# Single and paired replacements in a minibinder against a Bradyrhizobium oxidoreductase

An asparagine just past the end of a hydrophobic strand stood out in the binding site on the target, an SDR family oxidoreductase from Bradyrhizobium. All structures and effects on binding described here were computed, and none was measured.

Target sequence: MNELRERGANVYGADVTGEELIHADLSTASGNRDMVAHVLAVAGRLDILVLNAGCQFMAPLDQFPDAEWERLRGVMLDGPFFAVKAAWPTLTKSAGGRVVVTASVSSYGGALQKVAYTAAKHGVLGLVRVAALEGAIHGLTVNAVAPGWMDTGIMRGQLETQAALRGLSTDECIAAFRSWQPGNRFIEVREVAATVGFLASPSASGINGECVMVDLGATAR

Starting minibinder, 65 residues: MDEEELKRRLAGIIDSDDEDNEFIIEILASVAARNPDRPVLVPSESDDGRFHFFLFKDGKIYRYR

Backbone model:
Amino acid sequence: MNELRERGANVYGADVTGEELIHADLSTASGNRDMVAHVLAVAGRLDILVLNAGCQFMAPLDQFPDAEWERLRGVMLDGPFFAVKAAWPTLTKSAGGRVVVTASVSSYGGALQKVAYTAAKHGVLGLVRVAALEGAIHGLTVNAVAPGWMDTGIMRGQLETQAALRGLSTDECIAAFRSWQPGNRFIEVREVAATVGFLASPSASGINGECVMVDLGATAR
Amino acid sequence: MDEEELKRRLAGIIDSDDEDNEFIIEILASVAARNPDRPVLVPSESDDGRFHFFLFKDGKIYRYR
């Protein structure tokens, strides 16, 4: 295959984006240190960190592959920890630094065949709480957002497996996902993003160590 | 900065040929609109298991993978 994209180039100007190949493994400590070092070289500081790592693998508990357990934990728990640790010096120097983590309704409950996802999403709330306590003296806030069912690639990637597990057609399974939320609809991406934006804003300075459910009240019952 | 205008610019810059980045676009737009002049970092993993991260600074997006 042609290797024309081994090194990206930054493109500069008003509203112009750049692309660069770094090849950092963000499930590791060194990958996150390299990421933050590069960000500091380009930007000089970092004020806001949004940890939106998510991936899914489903299998019965006694058949869950060890390698998938390690992979999901690495992406959704270890990576966020290493990112926060690597960025800590710059975030705590910021005038009102922010960390917002994408958790899940699976941070509070469980579901069949989702042992690694559920464990990692529960565990990341521990990170949020400790980072909130230790960062408070620096004016840093650390919070999470926990969405219910959204119509996303993660949901669609598990749709056939979920339908089979439930003995439903895919259309019936989509309806079941939707009906799990009071109000009988999916959570919209923009609803979660707006909550992340609020938690990252200066106006949210008094919210720290909290997990905001965006699930139309599904977990209120 | 207007959040809807920022979303339109981000959608024009982040190519859909690589990945479905709708959620990242919404997050960056929402955060950046409420935090003028504050660098924002969003690390992520695509569905194919590759890592990337987005940096927003001074109206520019940098994508690293």

The binder's first strand paired with the target strand running from I48 toward that asparagine, N52. Its second helix lay against target V189 to S201, and its other strands covered the target helix bearing M35, V39 and V42. A script chose each replacement and applied it to the best design so far, called the reference.

## Trial 1: L55M

Binder L55, in the second strand, rested on target V39 and V42. Methionine there was predicted to leave binding about the same, and the reference was kept. It held those contacts and reached target A43, while binder E45 and F51 lost target V75. The patch apparently accepted either nonpolar side chain.

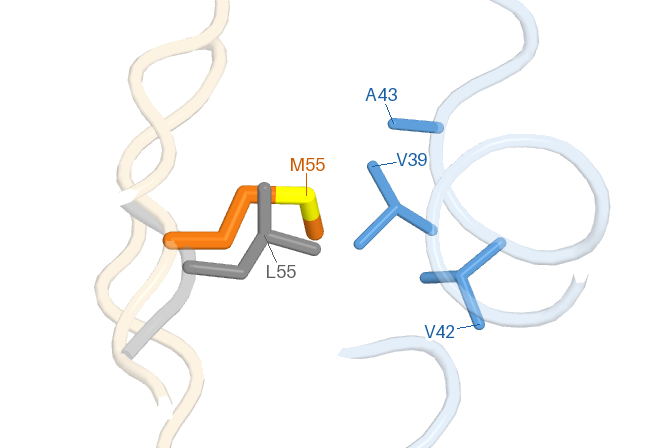
L55M is shown beside target V39, V42 and A43, with the old side chain gray, the new one orange and target residues blue. Throughout, dashed lines are the polar contacts of just the one model drawn; the text goes by what most predictions agree on, which may be fewer bonds.

## Trial 2: D47L

Binder D47, in a loop, only grazed target G153. Predicted binding was essentially unchanged, so the replacement was dropped. Leucine settled against G153, but a glycine probably offered too little surface to matter.

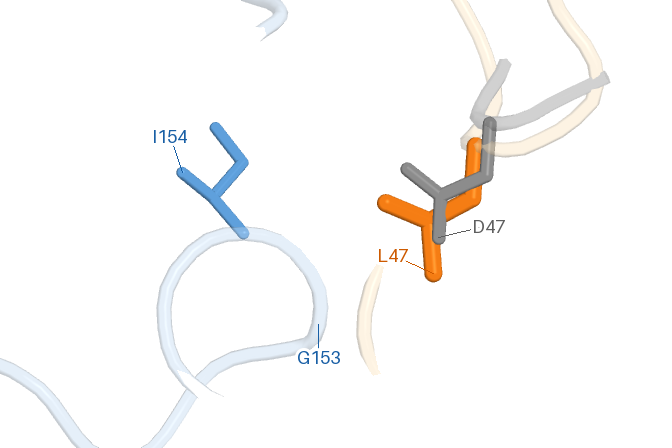
D47L is shown with target G153 and I154.

## Trial 3: S44H and Y62M

Binder S44, in the first strand, brushed target L26 and N52, and Y62, in the third, lay on target V42. The pair made no clear difference to predicted binding and was not retained. Histidine only skimmed L26, while methionine still covered V42, suggesting that this contact did not require a ring.

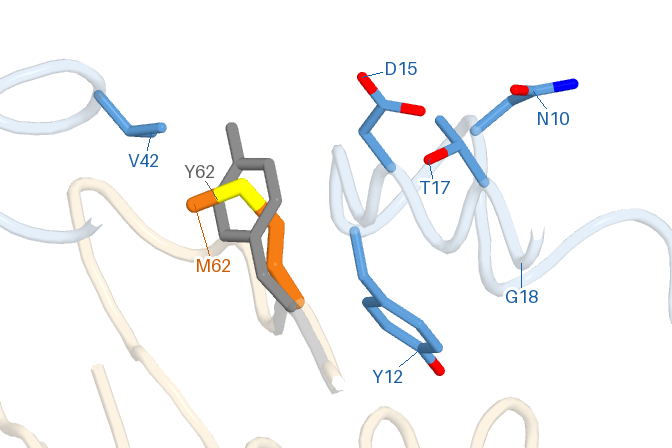
Y62M is shown with target N10, Y12, D15, T17, G18 and V42.

## Trial 4: E26Y and E45D

Binder E26, in the second helix, leaned on target V189 and R190, and E45, in the first strand, met target V75. With predicted binding about level, the reference stood. Tyrosine kept the same partners. The shorter aspartate left V75 for target A53 and hydrogen-bonded to the G54 backbone, perhaps an even trade.

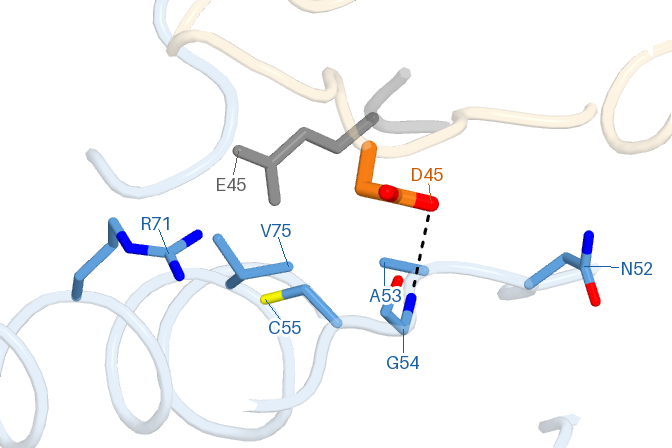
E45D is shown with target N52, A53, G54, C55, R71 and V75.

## Trial 5: P43V

Binder P43, in the first strand, sat against target M35, L49 and L51. Valine was predicted to strengthen binding, and this design became the reference. It kept M35 and L51 and formed backbone hydrogen bonds with target V50, N52 and A53, while binder S44 gained a hydrogen bond to N52. Proline lacks an amide hydrogen and fits poorly within a sheet, so its removal probably let the strands pair over a longer stretch.

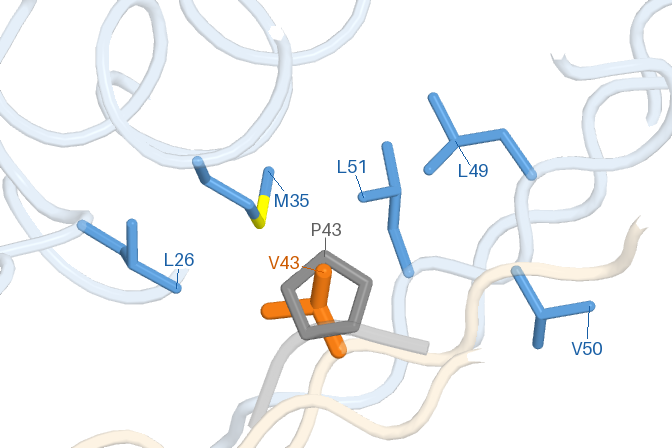
P43V is shown with target L26, M35, L49, V50 and L51.

## Trial 6: V31K

Binder V31, in the second helix, nestled among target I48, V196 and A200. Lysine was predicted to weaken binding severely and was rejected. It found no stable partner, binder I27 lost target V50, and binder F23 shifted to different neighbors. The nonpolar pocket probably could not house a long, charged side chain, which unsettled the helix.

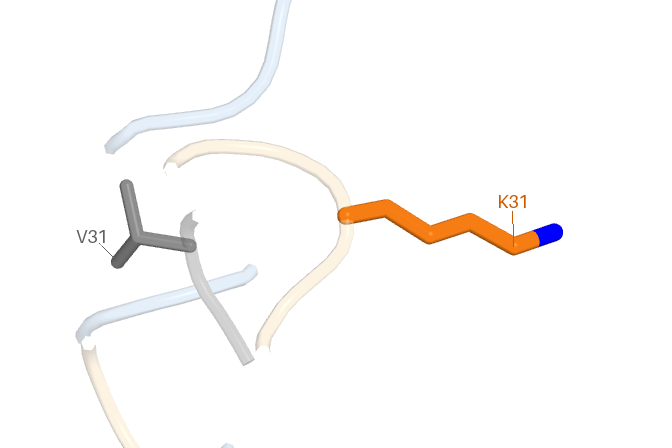
V31K is shown with the old binder superimposed on the new pose, and no target residue lies near enough to be drawn.

## Trial 7: N35T and E45N

Binder N35, in a loop, touched target I48 and hydrogen-bonded to the A200 backbone, while E45 now lay against target A53 and C55. No net change in binding was predicted, and neither replacement was carried forward. Threonine kept I48 but lost the bond to A200. Asparagine kept A53 and bonded to the target G54 backbone, so a loss and a gain may have canceled.

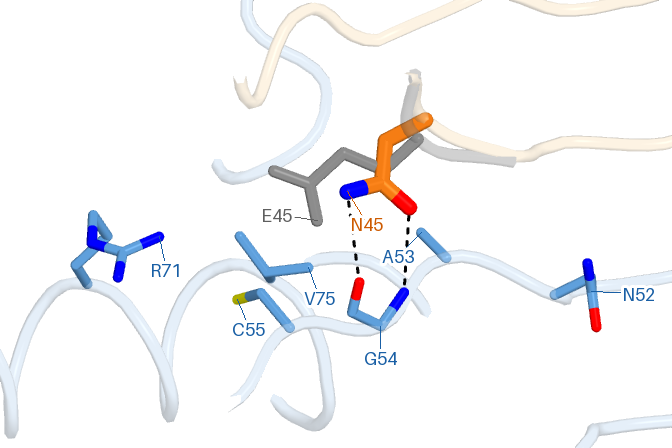
E45N is shown with target N52, A53, G54, C55, R71 and V75.

## Trial 8: F51K and K57Y

In the binder's second strand, F51 spanned target D25, L26, S27, A53 and V75, and K57 touched target A43. Binding was predicted to stay much as it was, leaving the reference in place. Lysine exchanged the ring's broad contact for a salt bridge with D25, which may have compensated. Tyrosine remained on A43.

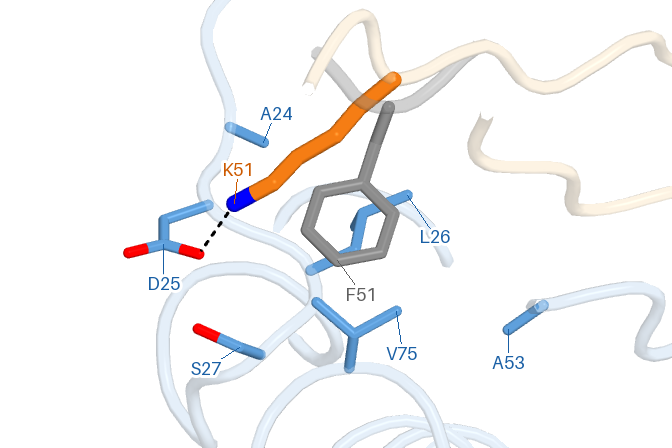
F51K is shown with target A24, D25, L26, S27, A53 and V75.

## Trial 9: E45N and R63V

Binder E45 lay against target A53 and C55, and R63, in the third strand, had only glancing contact with target D15 and G18. Together the replacements were predicted to strengthen binding, and both entered the reference. Asparagine again bonded to the target G54 backbone, valine merely brushed target A14 and V16, and binder K60 picked up target V11. The hydrogen bond and valine's preference for strands may each have helped. Neither could take the credit, since E45N had brought no gain alongside N35T.

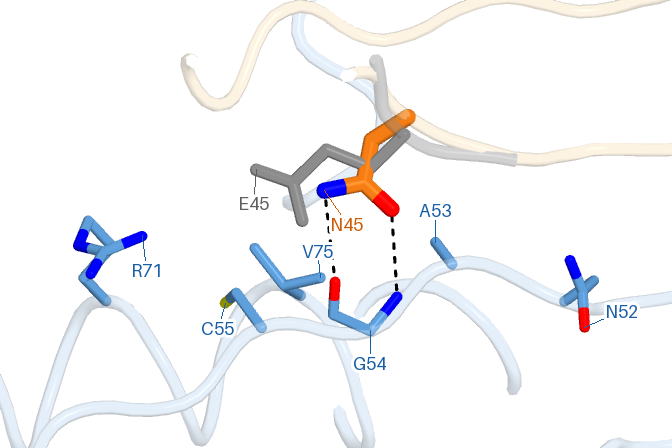
E45N is shown against target N52, A53, G54, C55, R71 and V75.

## Trial 10: R34Q and V43T

Binder R34, in the second helix, lay across target G197 and S201. V43 touched target M35 and L51 and paired with the target backbone. The predicted effect on binding was negligible, and the reference was unchanged. Glutamine kept S201 and bonded to the G197 backbone. Threonine, branched like valine, preserved the pairing with V50 and N52, though not A53, consistent with backbone geometry mattering most here.

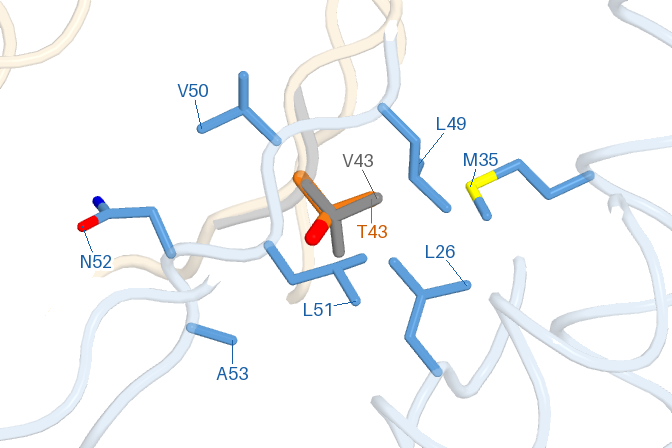
V43T is shown with target L26, M35, L49, V50, L51, N52 and A53.

## Trial 11: P39V

Binder P39, in the loop before the first strand, touched target A43 and R45 to D47, and made backbone bonds with target D47 and I48. Valine was predicted neither to strengthen nor to weaken binding and was set aside. It kept most contacts and added a backbone hydrogen bond to target D47. Unlike P43, this proline already paired with the target, which may have left little to gain.

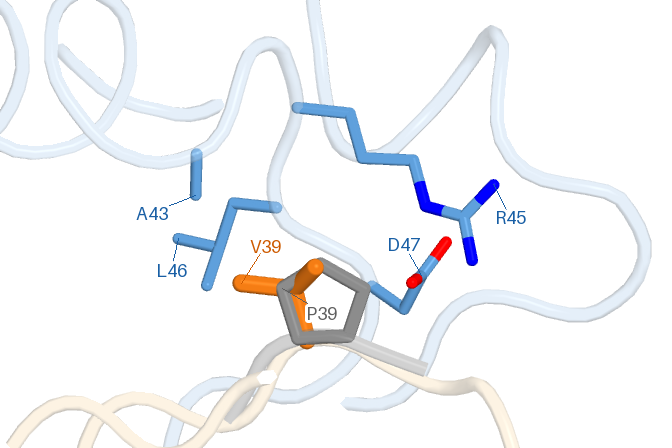
P39V is shown with target A43, R45, L46 and D47.

## Trial 12: D20E and I61L

Binder D20, in the second helix, had no lasting target contact, and I61, in the third strand, touched target Y12. Stronger binding was predicted, making this the new reference. Neither new side chain held a steady contact, but binder E19 now met target T152 and bonded to the G153 backbone. Glutamate favors helices more than aspartate and may have steadied this one, although the contacts did not reveal which replacement mattered.

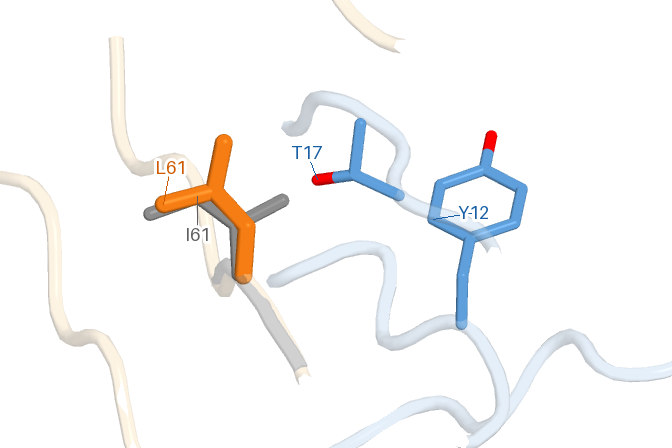
I61L is shown with target Y12 and T17.

## Trial 13: I13E and F56V

Neither binder I13, in the first helix, nor F56, in the second strand, contacted the target consistently. The pair was predicted to weaken binding and was discarded. Glutamate only grazed target V11 and Y12, valine found no steady partner, and binder I27 lost target V50. Direct contacts explained little, but losing bulky nonpolar side chains may have loosened the binder's own core.

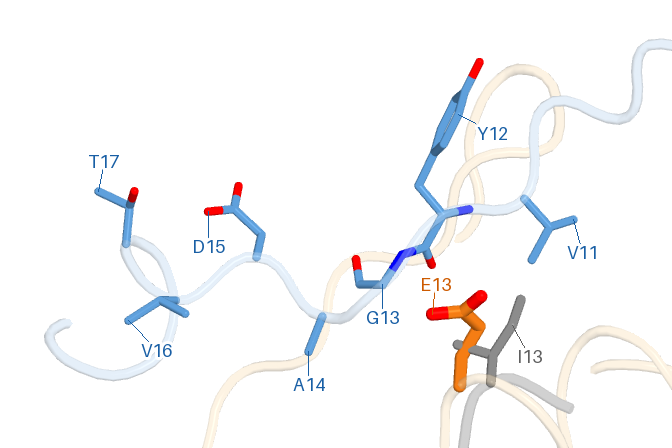
I13E is shown with the target stretch from V11 to T17.

## Trial 14: P39V and D47S

Binder P39 lay along target A43 and R45 to D47, and the binder's own D47 skimmed target G153. Predicted binding hardly moved, so the reference stayed. Valine repeated its earlier contacts, and serine had no stable partner. With aspartate, leucine and serine faring alike, binder position 47 appeared to contribute little.

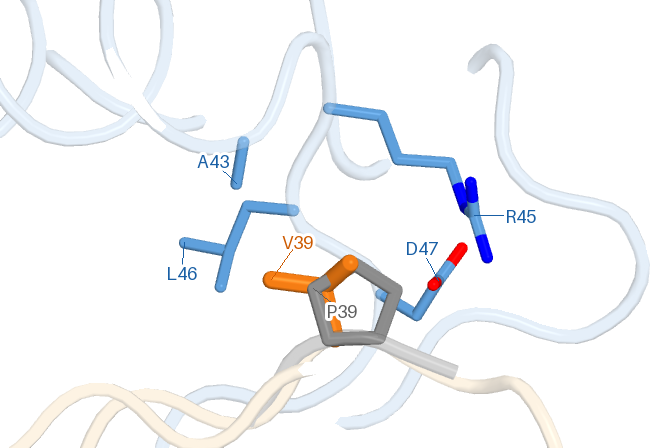
P39V is shown beside target A43, R45, L46 and D47.

## Trial 15: F53R and V63F

Binder F53, in the second strand, rested on target M35, and V63 lightly touched target N10 and T17. These replacements were predicted to weaken binding and were not kept. Arginine reached target L26 and M35, phenylalanine barely met target Y12 and G13, and binder V43 and N45 lost their contacts with target A53. A charge on that nonpolar surface was a plausible cause, though V63F could have contributed.

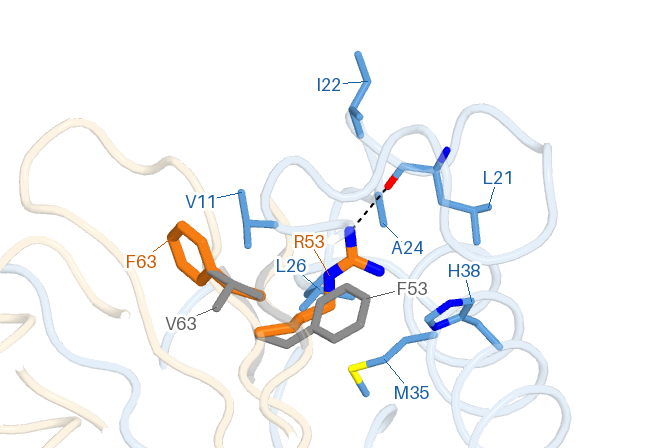
F53R and V63F are shown with target V11, L21, I22, A24, L26, M35 and H38.

## Trial 16: R9A and N45E

Binder R9, in the first helix, had no steady target partner, while N45 touched target A53 and bonded to the G54 backbone. Weaker binding was predicted, and the reference was retained. Alanine met target V11, and glutamate spread over target A53, C55 and V75 but lost the G54 bond. That loss fitted a preference for a short polar side chain at position 45, although R9A was not tested alone.

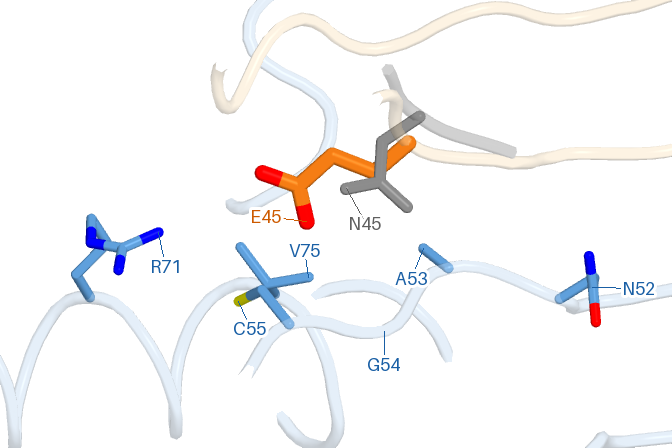
N45E is shown with target N52, A53, G54, C55, R71 and V75.

## Trial 17: I13E and P39V

Binder I13 made no persistent target contact, and P39 bordered target A43 and R45 to D47. Binding was predicted to remain comparable, and neither replacement was adopted. Glutamate stayed clear of the target, and valine behaved as before. Because P39V alone had been neutral, I13E seemed tolerated, pointing to F56V as the likelier source of the loss in trial 13.

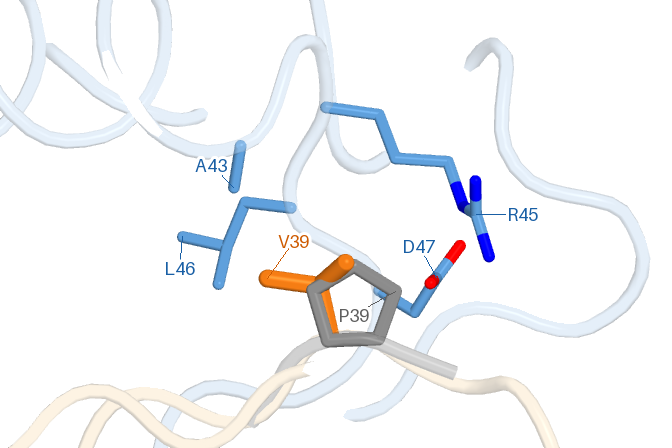
P39V is shown against target A43, R45, L46 and D47.

## Trial 18: R9K

Binder R9 had no stable contact with the target. Lysine left predicted binding practically unaltered and was not taken up. It too lacked a steady partner, as might be expected of a like-charged replacement outside the interface.

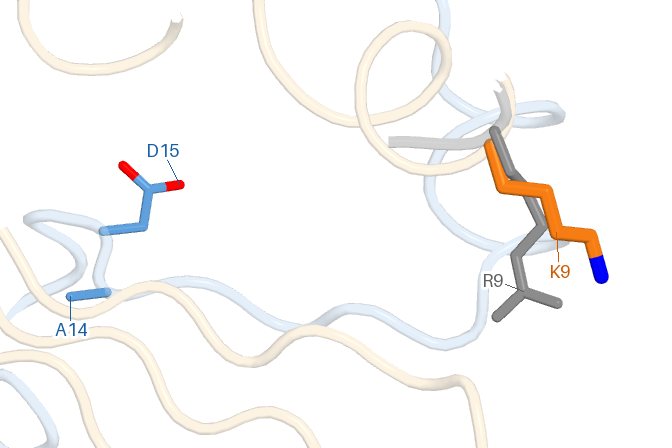
R9K is shown with target A14 and D15.

## The final design and what the target favored

The best design came from trial 12 and carried D20E, P43V, E45N, I61L and R63V. It was predicted to bind far more strongly than the starting design, with a confidently modelled interface.

Final sequence: MDEEELKRRLAGIIDSDDEENEFIIEILASVAARNPDRPVLVVSNSDDGRFHFFLFKDGKLYVYR

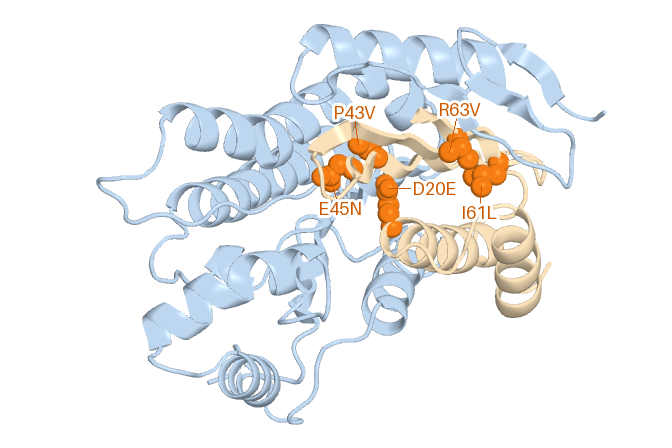
The whole final complex is shown with the target pale blue, the binder pale orange and the side chains that differ from the start as orange spheres.

Above all, the predictions favored a binder strand paired with the target backbone from D47 to A53. Binder L41 and V42 supplied nonpolar contacts along it, and position 43 suited a branched residue with a free backbone amide, valine or threonine, rather than proline. At position 45 they leaned toward asparagine bonding to target G54, although that replacement was never isolated.

On the binder's second helix, the modelled interface relied on nonpolar F23, I27 and V31, with V31 filling the pocket of target I48, V196 and A200. Binder F53 and L55 covered target M35, V39 and V42, and methionine served equally at position 55. Polar contacts lined the rim, including binder E19 with target R156 and binder R38 with target S94, while binder positions 39, 47 and 51 tolerated variation.

The predictions argued most strongly against lysine at binder position 31. More tentatively, they disfavored a charge at 53 and a smaller side chain at 56, which may have supported the binder's fold without touching the target.